The target was a bacterial hemerythrin-like domain-containing protein.

Target sequence: MARLIDELKRDHVEIDAMLAKVRDSKITNQEAHKILIAAKGKLLAHLKKEDIQLYPVLDKSAVNDAALKRSVDFYAKDMHEITADAVAFFDKYSPADSPIDIEFAKAFGRLYSILSRRLRSEESTLYPAYAKLHPL

Starting minibinder sequence: SKIDFKKLEKKAEKLEKEYKEGNGGDSLEELYDALFDLQVEALDAYDDAQDDDDDDDDDDDDDDDKYEKLLERIYTLMFRVKQKIQSQ

The predicted pose of the binder on its target:
């Protein structure tokens, strides 16, 4: 298994766990704000790791593989959009005085849906493509 | 699609009924989790409906409005259920 893919999947487990805590019906507002701060940092670091270490390898291999090229281009563009939405969400709701209200619930639900689908899609499609190129 | 929306609407009505018939404790936490799953399902259906539509005319922002209204129902109930759990 490629070492990078192991690290990226571990990041996904941590991100999944943070989202699950915020989703918990018993979470306090204070704990939610604390987790959102940590989640922003973890997500951004994870995305930077993909940009620097994952995508350059995939782009190089996609030169002669049109299907891989389309997939890689889709994932890169999609991730840029997801990152912008996530940063806006975290910036709005991480401050301790921001309300955890119905508007928060709507925004969090949307982020949860988008991010969860993206992480599973990476695990099923993008990461296996990289692992074929870097078996060690 | 319209079939996806009707199914989602019926699920929301079922969960609203379960809340009104009301048991405390673990059933409220299960209800909260079911509502959360339902809002995810509704968001997925809403996104899918937007991808299918290239049709039309400007008359019918109202189809997007029906998903937004359904989601507002779900979020409102989720918030009430969460408050009830935390007040116990």

All structures and binding effects here are model predictions, and experiments might show something different.

## Variant 1

E29Y/D47E gave a large predicted loss against the starting design. On binder helix 2, Y29 contacted target S25 and K26 but could not keep glutamate's salt bridge to K26. E47 only rested against target R117, whereas D47 had paired with both R110 and R117. New salt bridges elsewhere apparently did not compensate, though neither mutation was tested alone.

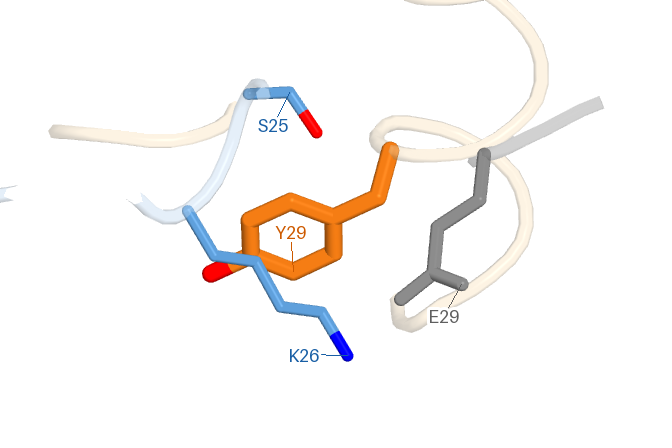
E29Y beside target S25 and K26, with the old side chain in gray, the new one in orange and target residues in blue. Only one of the repeated predictions is pictured each time, with dashes for its possible hydrogen bonds; some don't hold up in repeat predictions, and the text doesn't count them.

## Variant 2

F36N was strongly disfavored by the calculation. The helix 2 phenylalanine had lain against target R23, F108 and Y112. Asparagine kept only a hydrogen bond to R23, the binder shifted, and the salt bridges from binder E29 and D37 disappeared. A small polar group probably could not replace the ring on this aromatic patch.

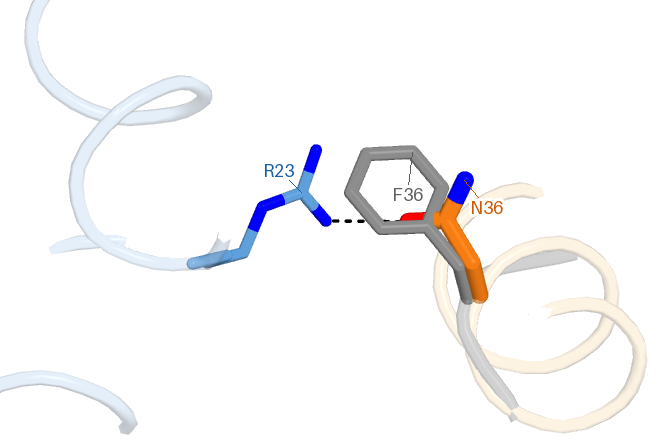
F36N near target R23, with the old binder overlaid on the new pose.

## Variant 3

Predicted affinity was far lower with F36W. No reliable binding arrangement emerged, so aromatic character alone was insufficient. The larger indole may not have fitted where phenylalanine met target R23, F108 and Y112.

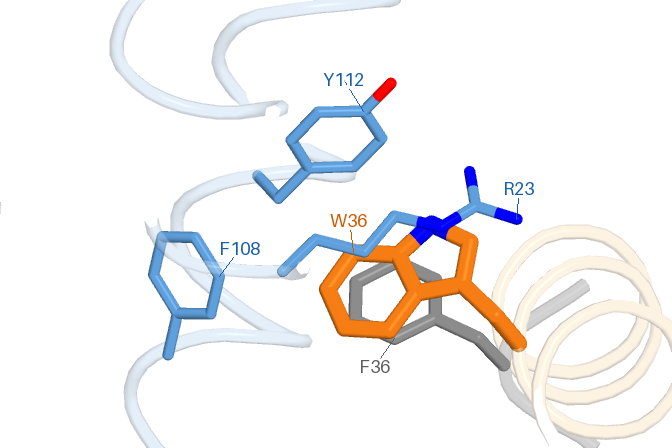
F36W with target R23, F108 and Y112.

## Variant 4

F36G/D44Y was predicted to be highly damaging, and the binder's placement became uncertain. Glycine removed the ring and tends to destabilize helices. Tyrosine displaced a helix 2 carboxylate that had hydrogen-bonded to target S113 and paired with R117. Either change could have contributed.

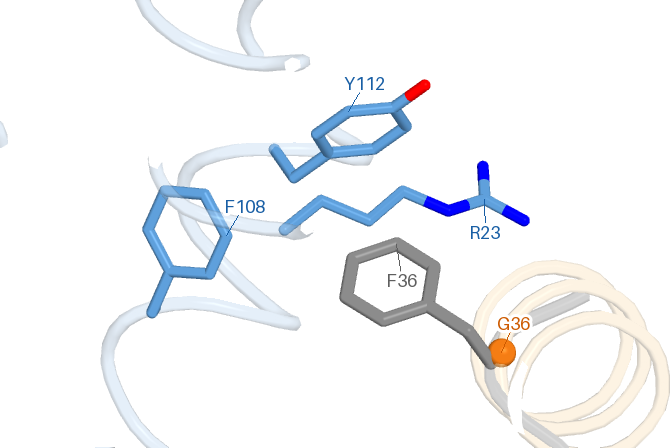
F36G near target R23, F108 and Y112, with the variant overlaid on the earlier design's pose.

## Variant 5

F36V produced a predicted loss. Valine only grazed target R23 and no longer reached F108 or Y112. The binder moved, and its D33 and D37 lost their bonds to R23. The penalty was milder than for asparagine or tryptophan, suggesting that a compact hydrophobe was a partial substitute at best.

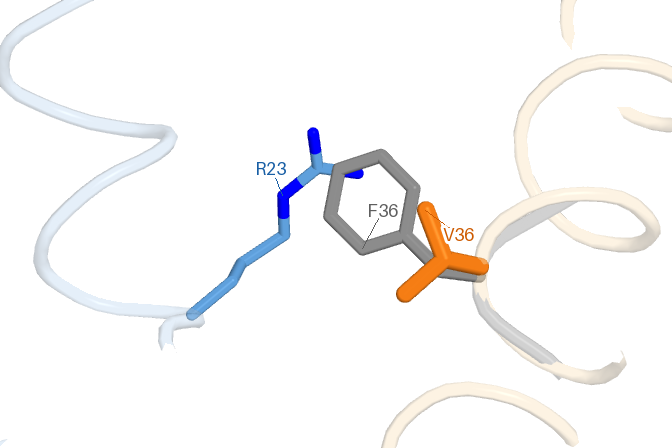
F36V beside target R23, with the old binder superimposed on the new pose.

## Variant 6

The calculation disfavored K82I. On binder helix 3, isoleucine lay against target S25 as lysine had, but binder Q86 lost its hydrogen bond to the target I27 backbone. A branched, nonpolar side chain may have been a poor match for this loop's exposed polar groups.

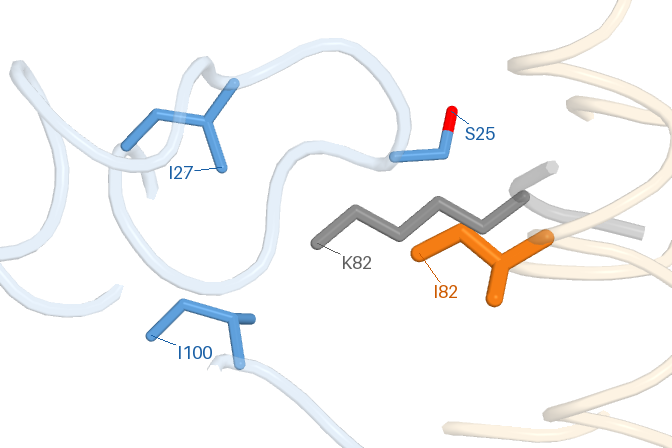
K82I with target S25, I27 and I100.

## Variant 7

With Y32N/D33E, predicted affinity was much lower, and the complex could not be modelled with confidence. On helix 2, Y32 had covered target S25 and D33 had made a backbone hydrogen bond with R23. Losing the ring, lengthening the acid, or both may have spoiled the fit.

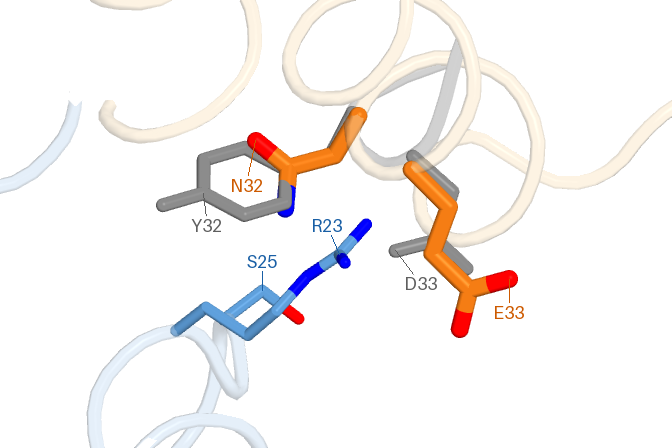
Y32N/D33E near target R23 and S25.

## Variant 8

Y32W/V40N brought a large predicted loss. Tryptophan sat against target D24 instead of S25. Farther along helix 2, V40 had touched target Y112, while the polar N40 only brushed R23. The binder shifted and its F36 left target F108 and Y112, so the pair probably undermined the hydrophobic center of the interface.

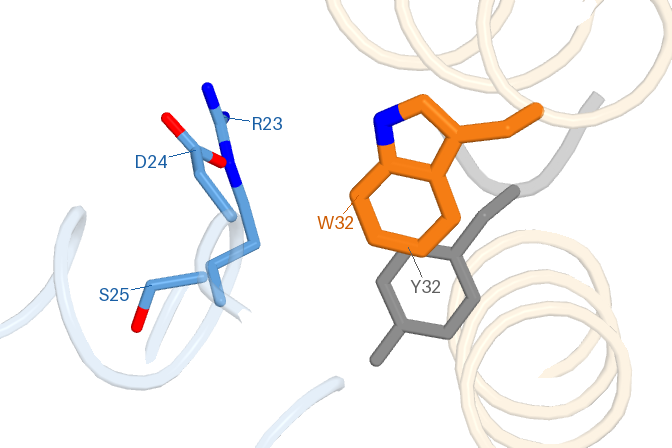
Y32W alongside target R23, D24 and S25.

## Variant 9

D37P was predicted to be severely damaging and yielded no dependable pose. It removed the carboxylate that had paired with target R23. Proline also lacks a backbone amide hydrogen and may have distorted helix 2 right beside binder F36.

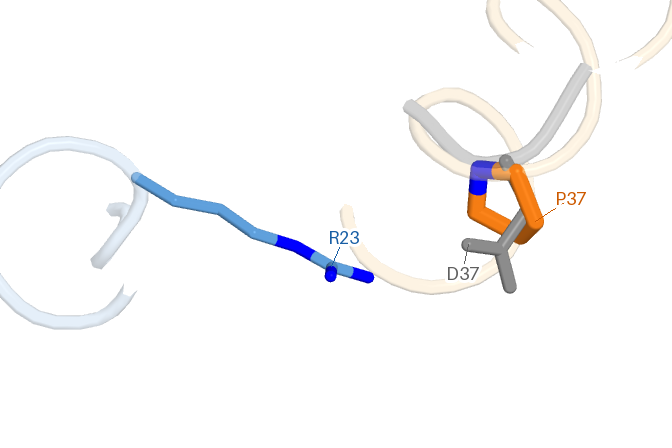
D37P next to target R23.

## Variant 10

The calculation heavily disfavored F36E/E72F, leaving the binding mode unresolved. Glutamate put a charge where the ring had met target F108 and Y112, while phenylalanine on helix 3 removed the acidic partner of target K106. Both looked chemically mismatched, but their effects were not separated.

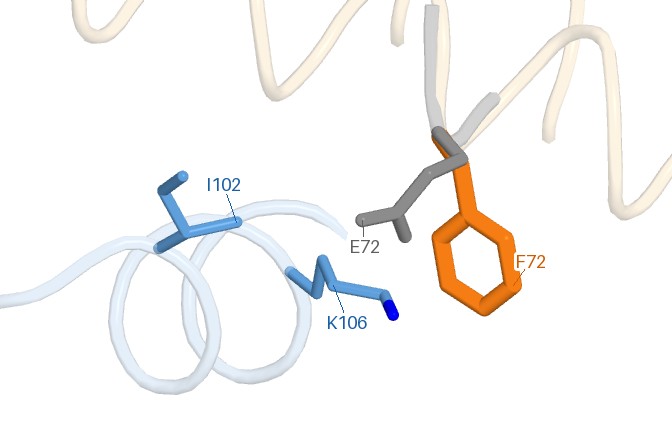
E72F near target I102 and K106, with the variant placed on the earlier design's pose.

## Variant 11

Predicted affinity was far lower for D33Q/Q86H. The neutral Q33 added hydrogen bonds to target R23. Near the end of helix 3, H86 kept glutamine's bond to the target S25 backbone, lost the one to I27 and leaned on K26. These contacts did not readily explain so large a drop, although removing a negative charge near R23 may have mattered.

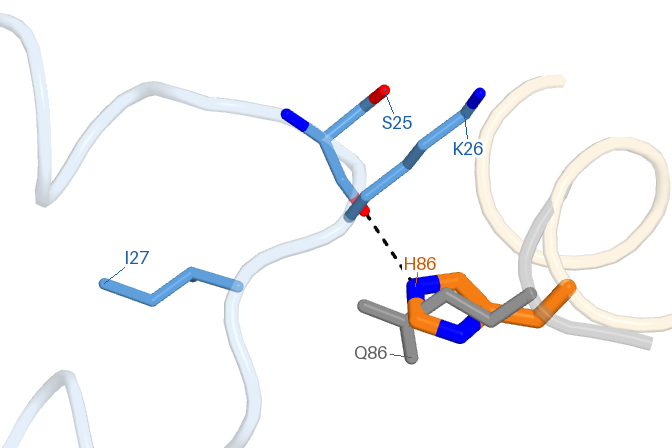
Q86H with target S25, K26 and I27.

## Variant 12

F36E/V40L resulted in a large predicted loss. E36 formed a salt bridge with target R23 but gave up F108 and Y112, and L40 made no lasting contact where valine had met Y112. The binder shifted and its D37 lost R23. The new ion pair thus seemed to replace an existing one while hydrophobic packing was lost.

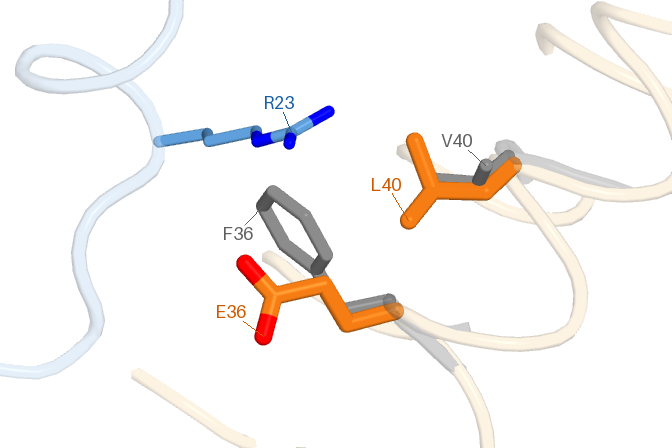
F36E/V40L near target R23, with the old binder overlaid on the new pose.

## Variant 13

L43I/K82L was predicted to be damaging. On helix 2, I43 kept leucine's contact with target R110 and added S113. L82 still touched target S25, but binder Q86 lost its bond to that residue's backbone. The resemblance to K82I suggested a cost for nonpolar residues at 82, although L43I may have contributed.

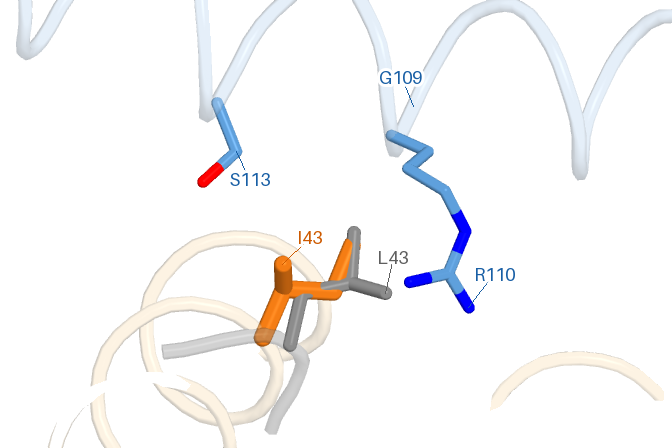
L43I with target G109, R110 and S113.

## Variant 14

E29Q/Y32Q was strongly disfavored by the calculation, and no trustworthy pose was found. The amides replaced both the charge that had paired with target K26 and the ring that had covered S25, probably loosening helix 2's hold on that loop. The starting design remained the current lead.

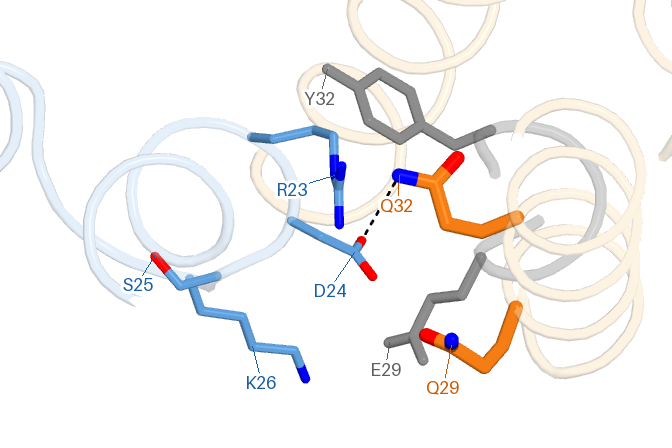
E29Q/Y32Q beside target R23, D24, S25 and K26.

## Variant 15

K82R/Q86H gave a predicted gain and became the current lead. Where lysine had only lain against target S25, arginine hydrogen-bonded to the target's I27 backbone and N29. H86 retained glutamine's bonds to the S25 and I27 backbone and added packing on K26. Arginine's reach and hydrogen-bond donors plausibly suited this loop, but Q86H had also appeared in a disfavored pair, and neither mutation was isolated.

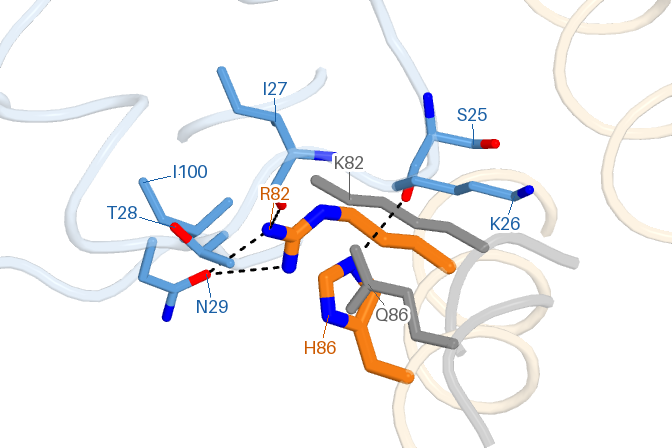
K82R/Q86H with target S25, K26, I27, T28, N29 and I100.

## Variant 16

F79K, added to the current lead, was predicted to be advantageous and was carried forward. The helix 3 phenylalanine had touched target D101 and I102, whereas lysine had no persistent partner. Binder V40 and L43 gained contact with target G109, and L43 also reached K106. Removing the ring may have let helix 2 settle closer, or lysine may have complemented the acidic D101 from a distance, but the contacts established neither explanation.

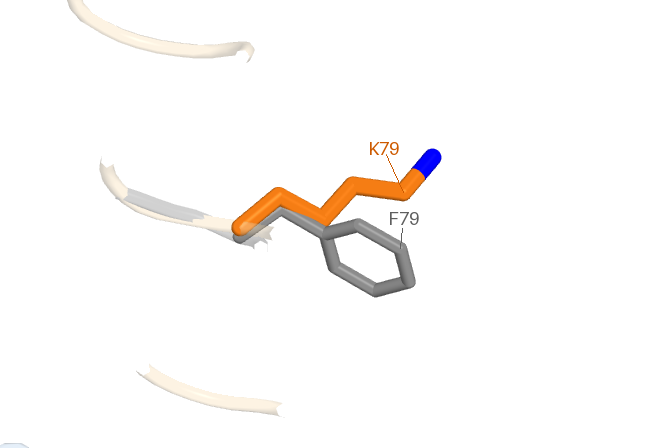
F79K, with the old binder overlaid on the new pose and no target residue close enough to draw.

## Variant 17

K6M/I85V left predicted affinity essentially unchanged, so the current lead was kept. Position 6 on helix 1 made no steady contact with the target as either residue. On helix 3, V85 sat against target S25 and K26, which isoleucine had only skimmed. Neither this nor added loop contacts from binder Y32 and H86 brought an evident benefit.

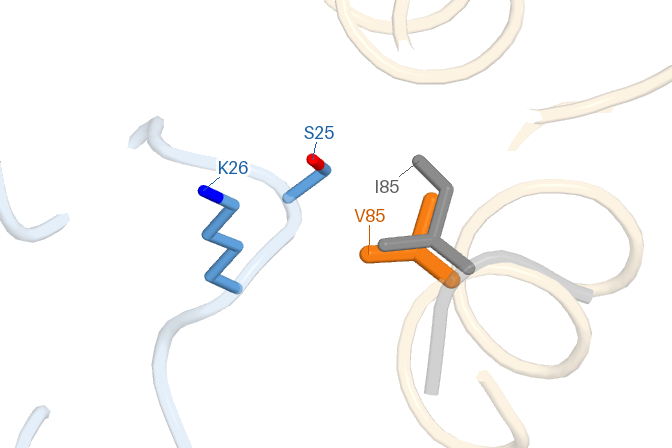
I85V beside target S25 and K26.

## The resulting design

The best design carried F79K/K82R/Q86H. Its predicted affinity was far higher than that of the starting design, and its interface was modelled with confidence.

Final sequence: SKIDFKKLEKKAEKLEKEYKEGNGGDSLEELYDALFDLQVEALDAYDDAQDDDDDDDDDDDDDDDKYEKLLERIYTLMKRVRQKIHSQ

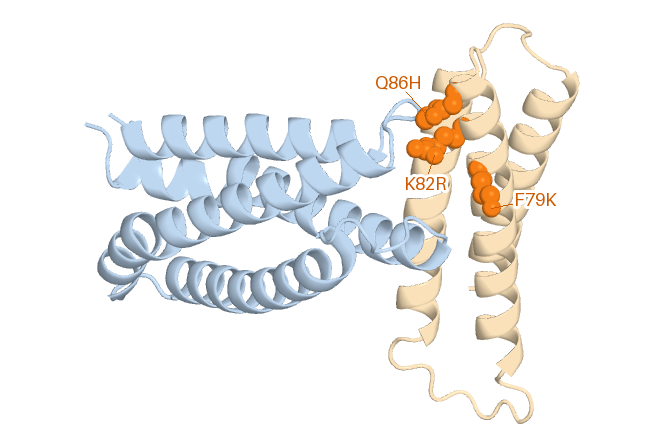
The final complex, with the target in pale blue, the binder in pale orange and side chains that differ from the start as orange spheres.

## What the predictions favor

The predictions favored a hydrophobic center on binder helix 2, with F36 against target R23, F108 and Y112, and V40 and L43 near target G109. Every replacement tried for F36, whether smaller, larger, polar or charged, was disfavored.

Acids around this center matched the target's basic residues. In the final model, binder D33 and D37 paired with R23, D44 with R117, D47 with R110 and E68 with K106. Binder E29 and Y32 lay against target K26 and S25. Keeping these residues was the safer choice, though the evidence came mostly from paired mutations or from contacts alone.

On helix 3, the calculation favored R82 together with H86, both hydrogen-bonding to the backbone of the target's S25–I27 loop. It also preferred lysine to phenylalanine at 79, while binder Y75 covered target D101, I102 and A105. The changes to avoid were replacing F36, putting proline at 37, placing aliphatic residues at 82, and trading away the acids or the Y32 ring. Additional contacts alone did not reliably raise predicted affinity.